# Side-chain replacements in a minibinder for a Litoreibacter EVE domain protein

The starting design is an 85-residue minibinder that rests against an EVE domain-containing protein from Litoreibacter, mainly through helices 1 and 3.

Target sequence: MSPRYVIGVVHSAHVAEGKRQGFVAFSHGKEAAVRNLDVGDKVIFYAPRTGFDGDPVQAFVGHATITGDVPRQMDYMTGMPAWVRDAVFDDVTEVPVRPLLEQLSFVTRPSHWGMAFRQGKFTIPEVDYRLIADAMGLDV

Starting design: MRLSFSRDEIDAYMEKDDDGKDIRFYYSRNGEPEKEYTLEELFEKMYGGPPDPDELENITLEELEEDFEKMVYYVLLDEALEEEQ

Backbone model:
């Protein structure tokens, strides 16, 4: 079976923290968001900004492969419990979203593309995954 | 209508006019000046792009509550990461 391909919407400072510690988390740290992943699944992180009050990014900034076979709960930062999965990140080239908006099949209205990323975590078709991953410099 | 959240150094709330045309999100941290966002500005901050005007006409209170909860969560994450620096 082919792996699933997932977009996670996470500010880049928090993606970087997950890369540093070797985990992924999504959707307010919800258990369901990480339980519905299998080992080998691929996650591309889209970052709207560096942090909520940070600078704009609007780019795909991370790529991870799920390695942990079960969700685990961690105190992500003091007082902020979150459910995570262990994962390994690749080094990637950041890919701005705007040049790709009309090519990505999951973006049905490119002129109003914020709605596409409102879910926080969602599965995408392999064709969209390959488009982004190729742009990131990954040999997929 | 108004939703609010308060914990430690974060105070946040959302207000929606009775006619439903003006929706505002607010938060303040550690006694700093309050920040104010329209729904469009919030979408830019959390999702990176503008909302669909047609969908805004039909946006539900449940959807707005989810957007507010996400805003609060991300603000708390930023604070937690900054404290570890």
């Amino acid at each position: 079976m082919s792996p699933r391909y997932v977009i996670g919407v996470v500010h880049s400072a928090h993606v970087a923290e997950g890369k540093r510690q070797g985990f992924v988390a999504f959707s307010h740290g919800k258990e369901a968001a990480v339980r519905n992943l299998d080992v080998g699944d691929k996650v591309i992180f889209y970052a709207p900004r560096t942090g909520f009050d940070g600078d704009p990014v609007q780019a795909f900034v991370g790529h991870a492969t799920i390695t942990g076979d079960v969700p685990r709960q961690m105190d992500y930062m003091t007082g902020m419990p979150a459910w995570v999965r262990d994962a390994v990140f690749d080094d990637v080239t950041e890919v701005p979203v705007r040049p790709l908006l009309e090519q990505l099949s999951f973006v049905t209205r490119p002129s109003h593309w914020g709605m596409a990323f409102r879910q926080g975590k969602f599965t995408i078709p392999e064709v969209d995954y390959r488009l982004i991953a190729d742009a990131m410099g990954l040999d997929v | 209508m108004r939703l609010s959240f308060s914990r430690d150094e974060i105070d946040a709330y959302m207000e929606k006019d009775d006619d439903g045309k003006d929706i505002r999100f607010y938060y303040s941290r550690n006694g700093e000046p309050e920040k104010e966002y329209t729904l469009e500005e919030l979408f830019e901050k959390m999702y990176g792009g503008p909302p669909d005007p047609d969908e805004l006409e039909n946006i539900t209170l449940e959807e707005l509550e989810e957007d507010f909860e996400k805003m609060v969560y991300y603000v708390l994450l930023d604070e937690a990461l900054e404290e570890e620096q």

Both helices and two strands surround target Phe52. Helix 3 also runs past target His14, His28, Met77 and Met80, while the stretch from helix 1 to helix 2 meets the target between Arg109 and Arg118. Residues belong to the binder unless marked as the target's. All structures, gains, losses and neutral effects here are computational estimates, not measurements.

## Helix 1 and the adjoining loop

The first variant is Pro50→Phe + Met71→Ala. Loop residue Pro50 shares a backbone hydrogen bond with target Gly114, and Met71 in helix 3 touches target Phe52. The variant is predicted to roughly match the starting design, which remains the running best. Phe50 only grazes the target and Ala71 makes no lasting contact, suggesting that neither original side chain is essential.

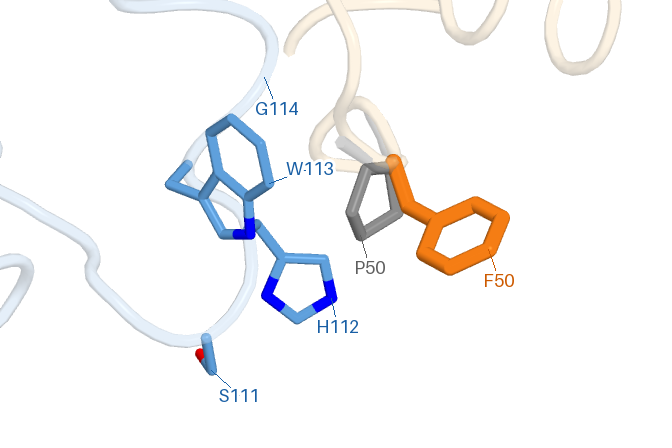
Pro50→Phe beside target His112, Trp113 and Gly114, with the old side chain gray, the new one orange and target residues blue. Only one of the repeated predictions is pictured each time, with dashes for its possible hydrogen bonds; the text goes by what most predictions agree on, which may be fewer bonds.

Tyr47→Asp alters a helix 1 residue that lies against target Gly114 and Arg118 and hydrogen-bonds through its backbone to target Tyr46. Interaction is predicted to be strongly disfavoured. No reliable bound arrangement emerges, probably because a short, charged group cannot replace the ring's packing.

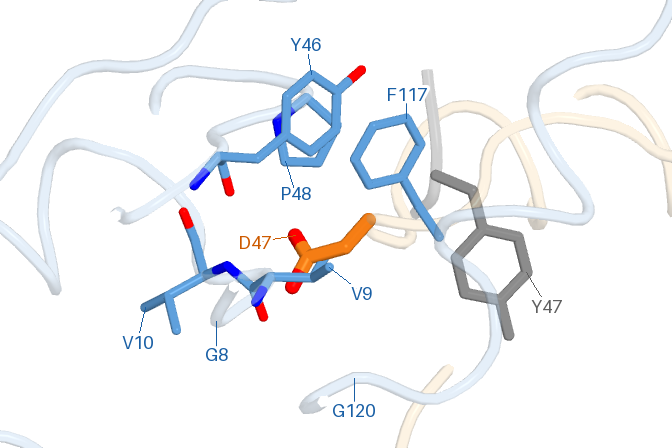
Tyr47→Asp, overlaid on the earlier pose, near target Tyr46, Pro48 and Phe117.

Tyr47→Asp + Leu81→Tyr pairs that replacement with one in helix 3, where Leu81 touches target Ala13, His14 and Met77. With both applied, expected binding is greatly reduced. The binder again lacks a dependable placement. Asp47 suffices to explain this, so little is learned about Tyr81.

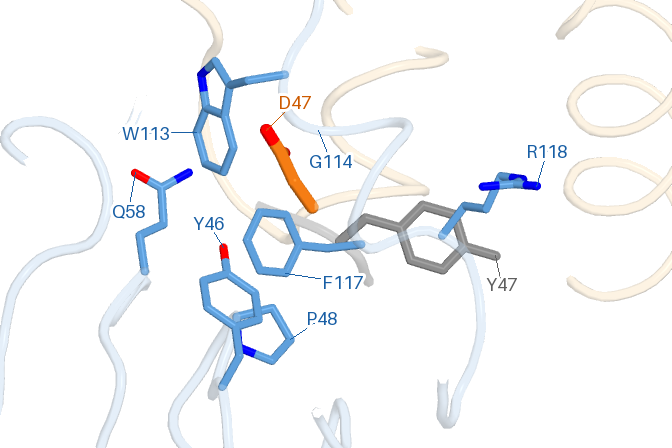
Tyr47→Asp near target Tyr46, Gly114 and Arg118.

## The target-facing side of helix 3

Asp67→Lys + Tyr74→Ser + Leu77→Pro replaces, respectively, a salt bridge to target Arg118, a ring against target His11 and Phe52, and a leucine against target His14, Tyr76 and Met80. Computed binding is far weaker. The complex is too uncertain to assign contacts, but charge repulsion and a helix-breaking proline are both plausible causes.

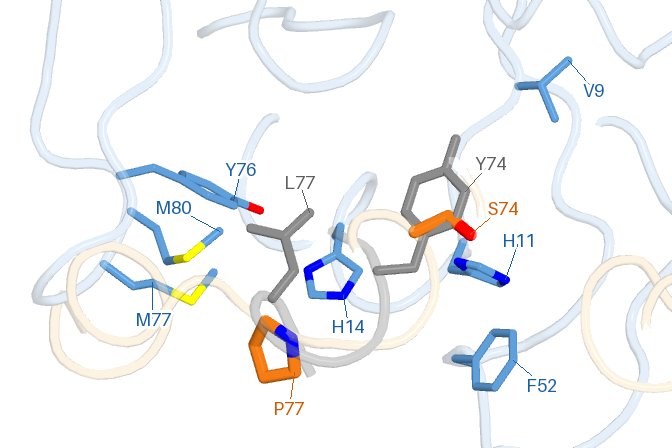
Leu77→Pro and Tyr74→Ser, overlaid on the earlier pose, near target His11, His14, Phe52 and Tyr76.

Tyr73→Trp enlarges a ring that rests on target His28 and Met80. The variant is predicted to outperform the running best and is carried forward. Trp73 keeps both partners and also reaches target Gly29, although Lys45 loses its salt bridge to target Asp53. The broader indole probably covers this patch more fully.

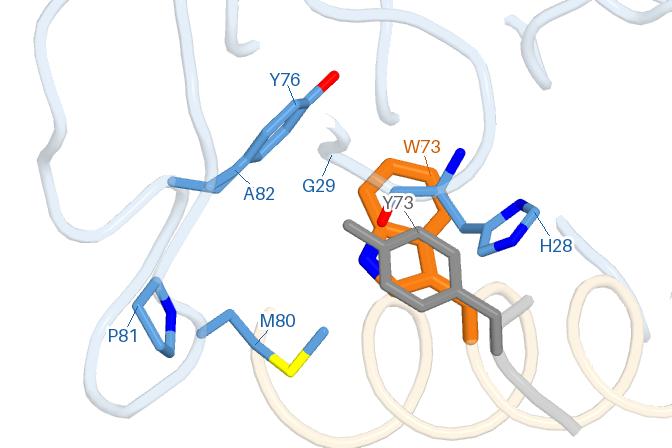
Tyr73→Trp beside target His28, Gly29 and Met80.

In Asp8→Gly + Tyr74→Ala, loop residue Asp8 has no lasting target contact, whereas Tyr74 touches target His11 and Phe52 and hydrogen-bonds to the backbone of target Val9. Modelled interaction is favoured, and both replacements are kept. Ala74 makes only glancing contact, but other residues shift: Phe25 meets target Phe52, Tyr37 bonds to target Asp53 and the Lys45 backbone bonds to target His11, while Tyr27 and Ile59 lose contacts. Removing the ring may let the binder settle differently, though neither replacement is tested alone.

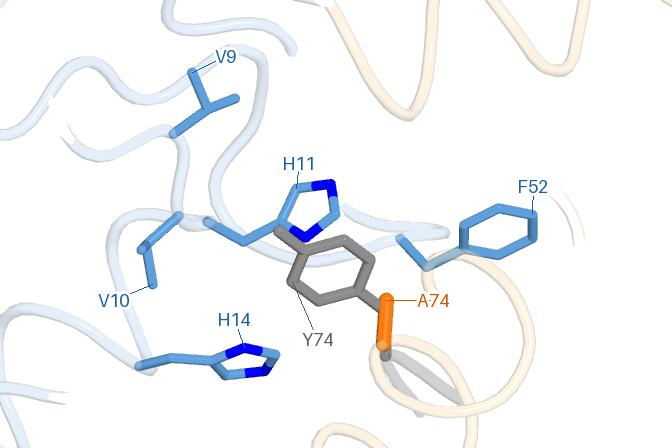
Tyr74→Ala beside target Val9, His11 and Phe52.

## The central loop and its flanks

Gly20→Arg + Gly49→Thr + Asp52→Ser changes three loop positions. Gly20 has no regular target partner, Gly49 brushes target Tyr46, Trp113 and Gly114, and Asp52 touches target His112 and Met115 and forms a salt bridge with target Arg109. Expected binding is enhanced, making this the running best. Thr49 lies against target His112 and Trp113 and hydrogen-bonds to the backbone of target Gly114, while Pro51 gains contact with target Met115. Arg20 stays uninvolved and Ser52 gives up the salt bridge. Threonine is thus a plausible contributor, but its effect is not isolated.

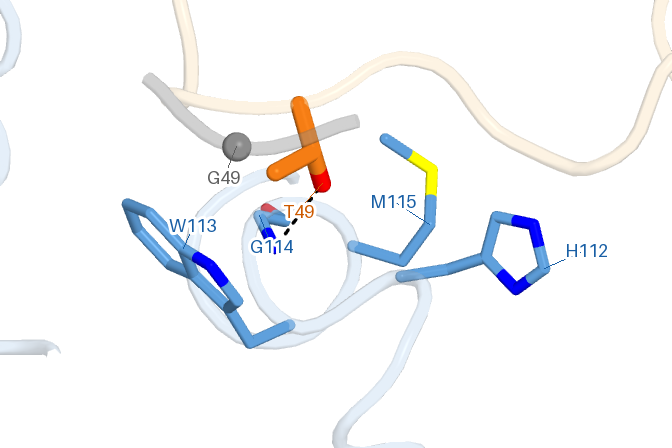
Gly49→Thr beside target His112, Trp113 and Gly114.

Gly48→Leu + Leu77→Lys affects a loop glycine whose backbone bonds to target Gln58 and the leucine now touching target His14, Tyr76 and Met77. Computed binding is much weaker. No trustworthy complex forms. Leucine may crowd the loop, and lysine may suit the largely nonpolar patch poorly.

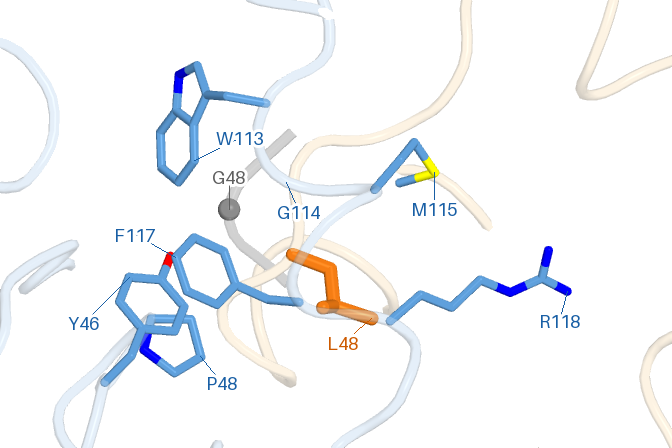
Gly48→Leu, overlaid on the earlier pose, near target Tyr46, Trp113 and Phe117.

Lys35→Met + Lys45→Gly + Pro51→Ala spans strand 4, helix 1 and the loop. Both lysines form salt bridges with target Asp53, Lys45 also contacts target His11, Arg49 and Phe52, and Pro51 touches target Met115. The variant is predicted to fall far below the running best. Met35 disengages, while Gly45 and Ala51 scarcely reach the target. Losing both salt bridges probably matters, and glycine may also loosen the helix.

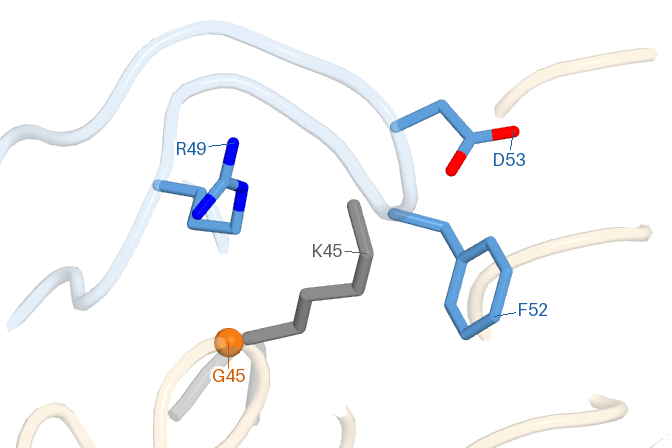
Lys45→Gly beside target Arg49, Phe52 and Asp53.

In Tyr37→Phe + Tyr47→Lys, the first tyrosine, on strand 4, touches target Phe52 and bonds to target Asp53; the second rests on target Gly114 and Arg118. Modelled interaction is strongly disfavoured. The binder cannot be placed reliably. As with aspartate, loss of the Tyr47 ring is a likely cause, although the missing Tyr37 hydroxyl may contribute.

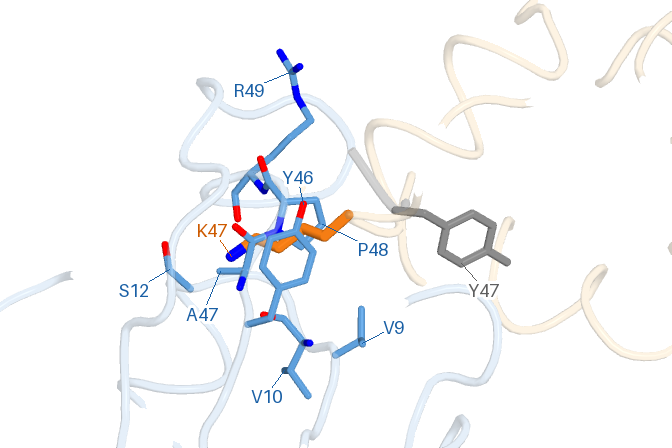
Tyr47→Lys, overlaid on the earlier pose, near target Tyr46, Pro48 and Arg49.

Phe43→Trp + Glu44→Asp changes neighbours in helix 1. Phe43 touches target Met115 and Arg118, while Glu44 pairs with target Arg49 and hydrogen-bonds to target Gln58. Expected binding is reduced. Trp43 retains only target Arg118, Asp44 loses both partners, and Gly48 no longer bonds to target Gln58. Both replacements preserve chemical character, so size and reach appear to matter here.

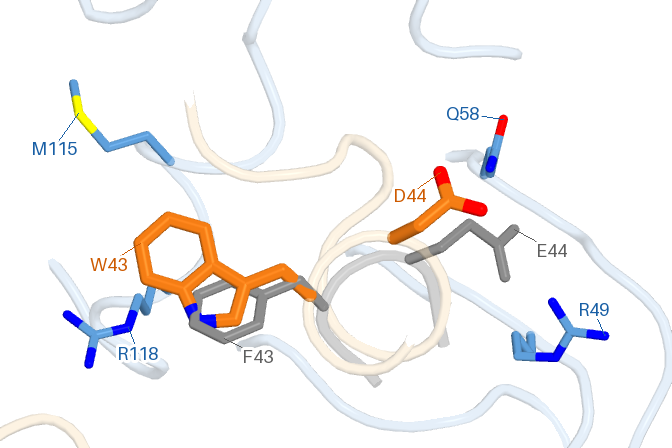
Phe43→Trp + Glu44→Asp beside target Arg49, Gln58, Met115 and Arg118.

## Contacts across the loop and helices 2 and 3

Glu69→Gln neutralises a helix 3 residue that touches and hydrogen-bonds to target His28. Computed binding is essentially unaltered, and Glu69 stays. Glutamine makes the same contacts, suggesting that the charge is dispensable.

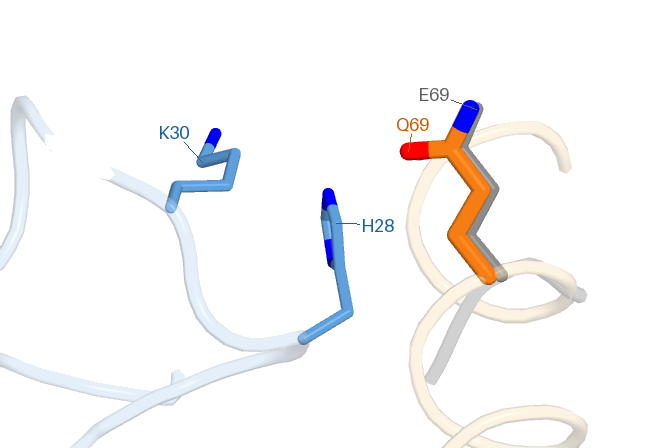
Glu69→Gln beside target His28 and Lys30.

Pro51→Gln replaces the loop proline lying against target Met115. The variant is predicted to underperform the running best. Gln51 touches the same residue, so the contacts do not explain the decline. Proline may help by stiffening the loop.

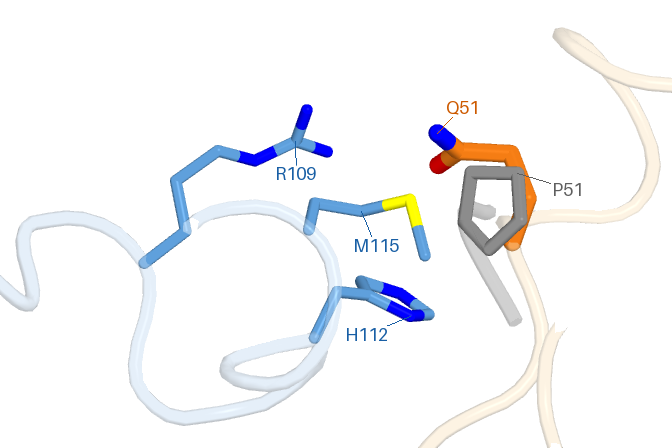
Pro51→Gln beside target Arg109, His112 and Met115.

In Phe25→His + Glu55→Leu + Leu77→Pro, Phe25 on strand 3 touches target Phe52, Glu55 in helix 2 pairs with target Arg109, and Leu77 meets target His14, Tyr76 and Met77. Modelled interaction is heavily disfavoured. His25 loses contact, Leu55 moves to target Arg118, and Pro77 only skims target Met77 and Thr78. Lost packing, a lost salt bridge and helix distortion could each contribute.

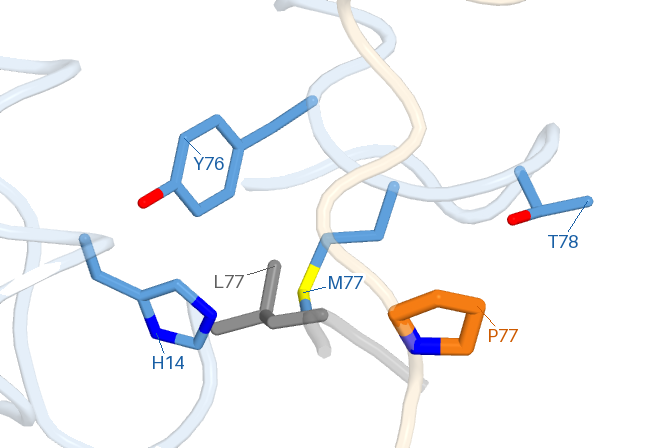
Leu77→Pro beside target His14, Tyr76, Met77 and Thr78.

Gly48→Tyr + Glu55→Tyr + Glu84→Gln alters the partners of target Gln58 and Arg109, along with a helix 3 glutamate near the like-charged target Glu17. Expected binding is sharply reduced. No convincing bound arrangement results. Bulk at position 48 is again a suspect, and any relief of repulsion by Gln84 appears insufficient to compensate.

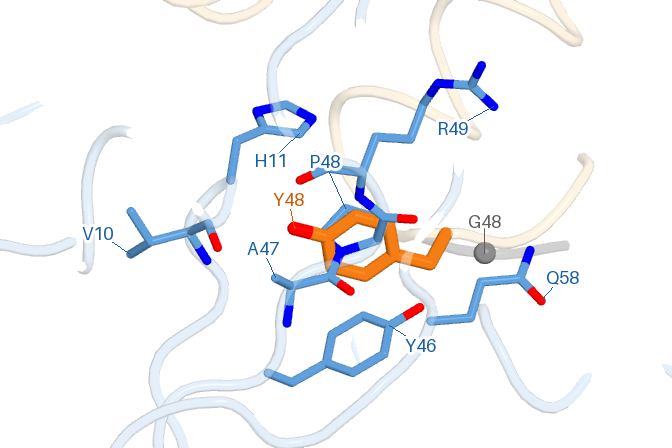
Gly48→Tyr, overlaid on the earlier pose, near target Tyr46, Arg49 and Gln58.

Asp67→Tyr replaces the helix 3 carboxylate paired with target Arg118. Computed binding is weaker. Tyr67 hardly contacts the arginine, which bonds instead to the backbones of Thr49 and Pro50, and Glu55 loses its salt bridge to target Arg109. The new bonds apparently do not make up for the lost charge pairs.

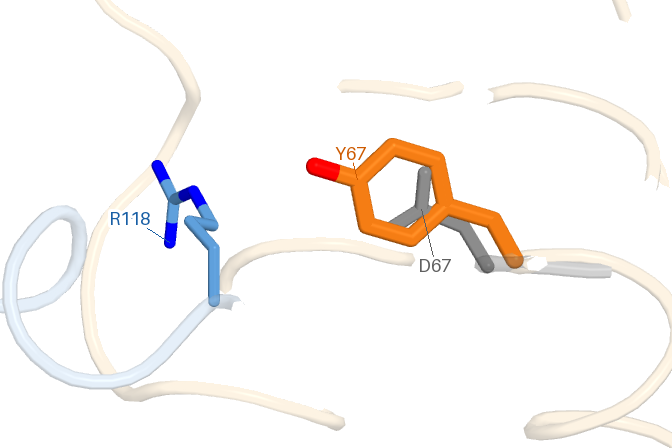
Asp67→Tyr beside target Arg118.

## The interface as a whole

The best design overall carries Asp8→Gly + Gly20→Arg + Gly49→Thr + Asp52→Ser + Tyr73→Trp + Tyr74→Ala. It is predicted to bind far better than the starting design, and its interface is modelled with confidence.

Final design: MRLSFSRGEIDAYMEKDDDRKDIRFYYSRNGEPEKEYTLEELFEKMYGTPPSPDELENITLEELEEDFEKMVWAVLLDEALEEEQ

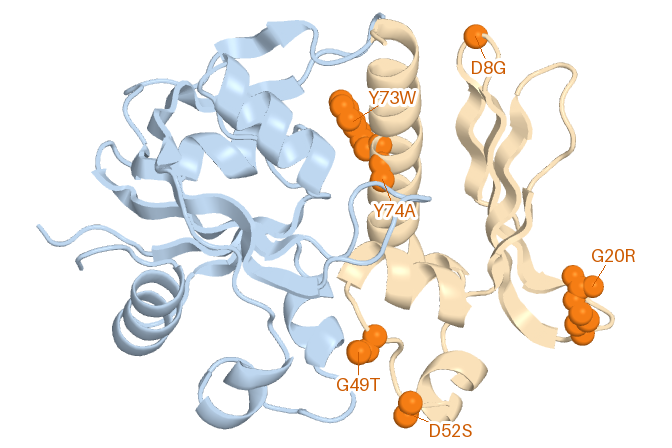
The final complex, with the target pale blue, the binder pale orange and side chains that differ from the start as orange spheres.

The predictions favour a binder that surrounds target Phe52 with nonpolar and aromatic side chains, here Phe25, Tyr37, Leu42, Met46 and Val75, with a small alanine sufficing at position 74. Along helix 3, they favour a broad aromatic at 73 against target His28 and Met80, the only gain traced to a single replacement, and a nonpolar, helix-compatible residue at 77. Near target His112 to Arg118, the preferred combination is tyrosine at 47, glycine at 48, threonine at 49 and proline at 51.

They also favour complementary charges: Asp67 for target Arg118 and, on evidence from combined replacements, Lys35 and Lys45 for target Asp53, Glu44 for target Arg49 and Glu55 for target Arg109. The clearest things to avoid are a charged residue at 47 and the loss of Asp67 or Pro51. Bulky residues at 48, glycine at 45, and proline or lysine at 77 also look unfavourable, although each appears only alongside other replacements.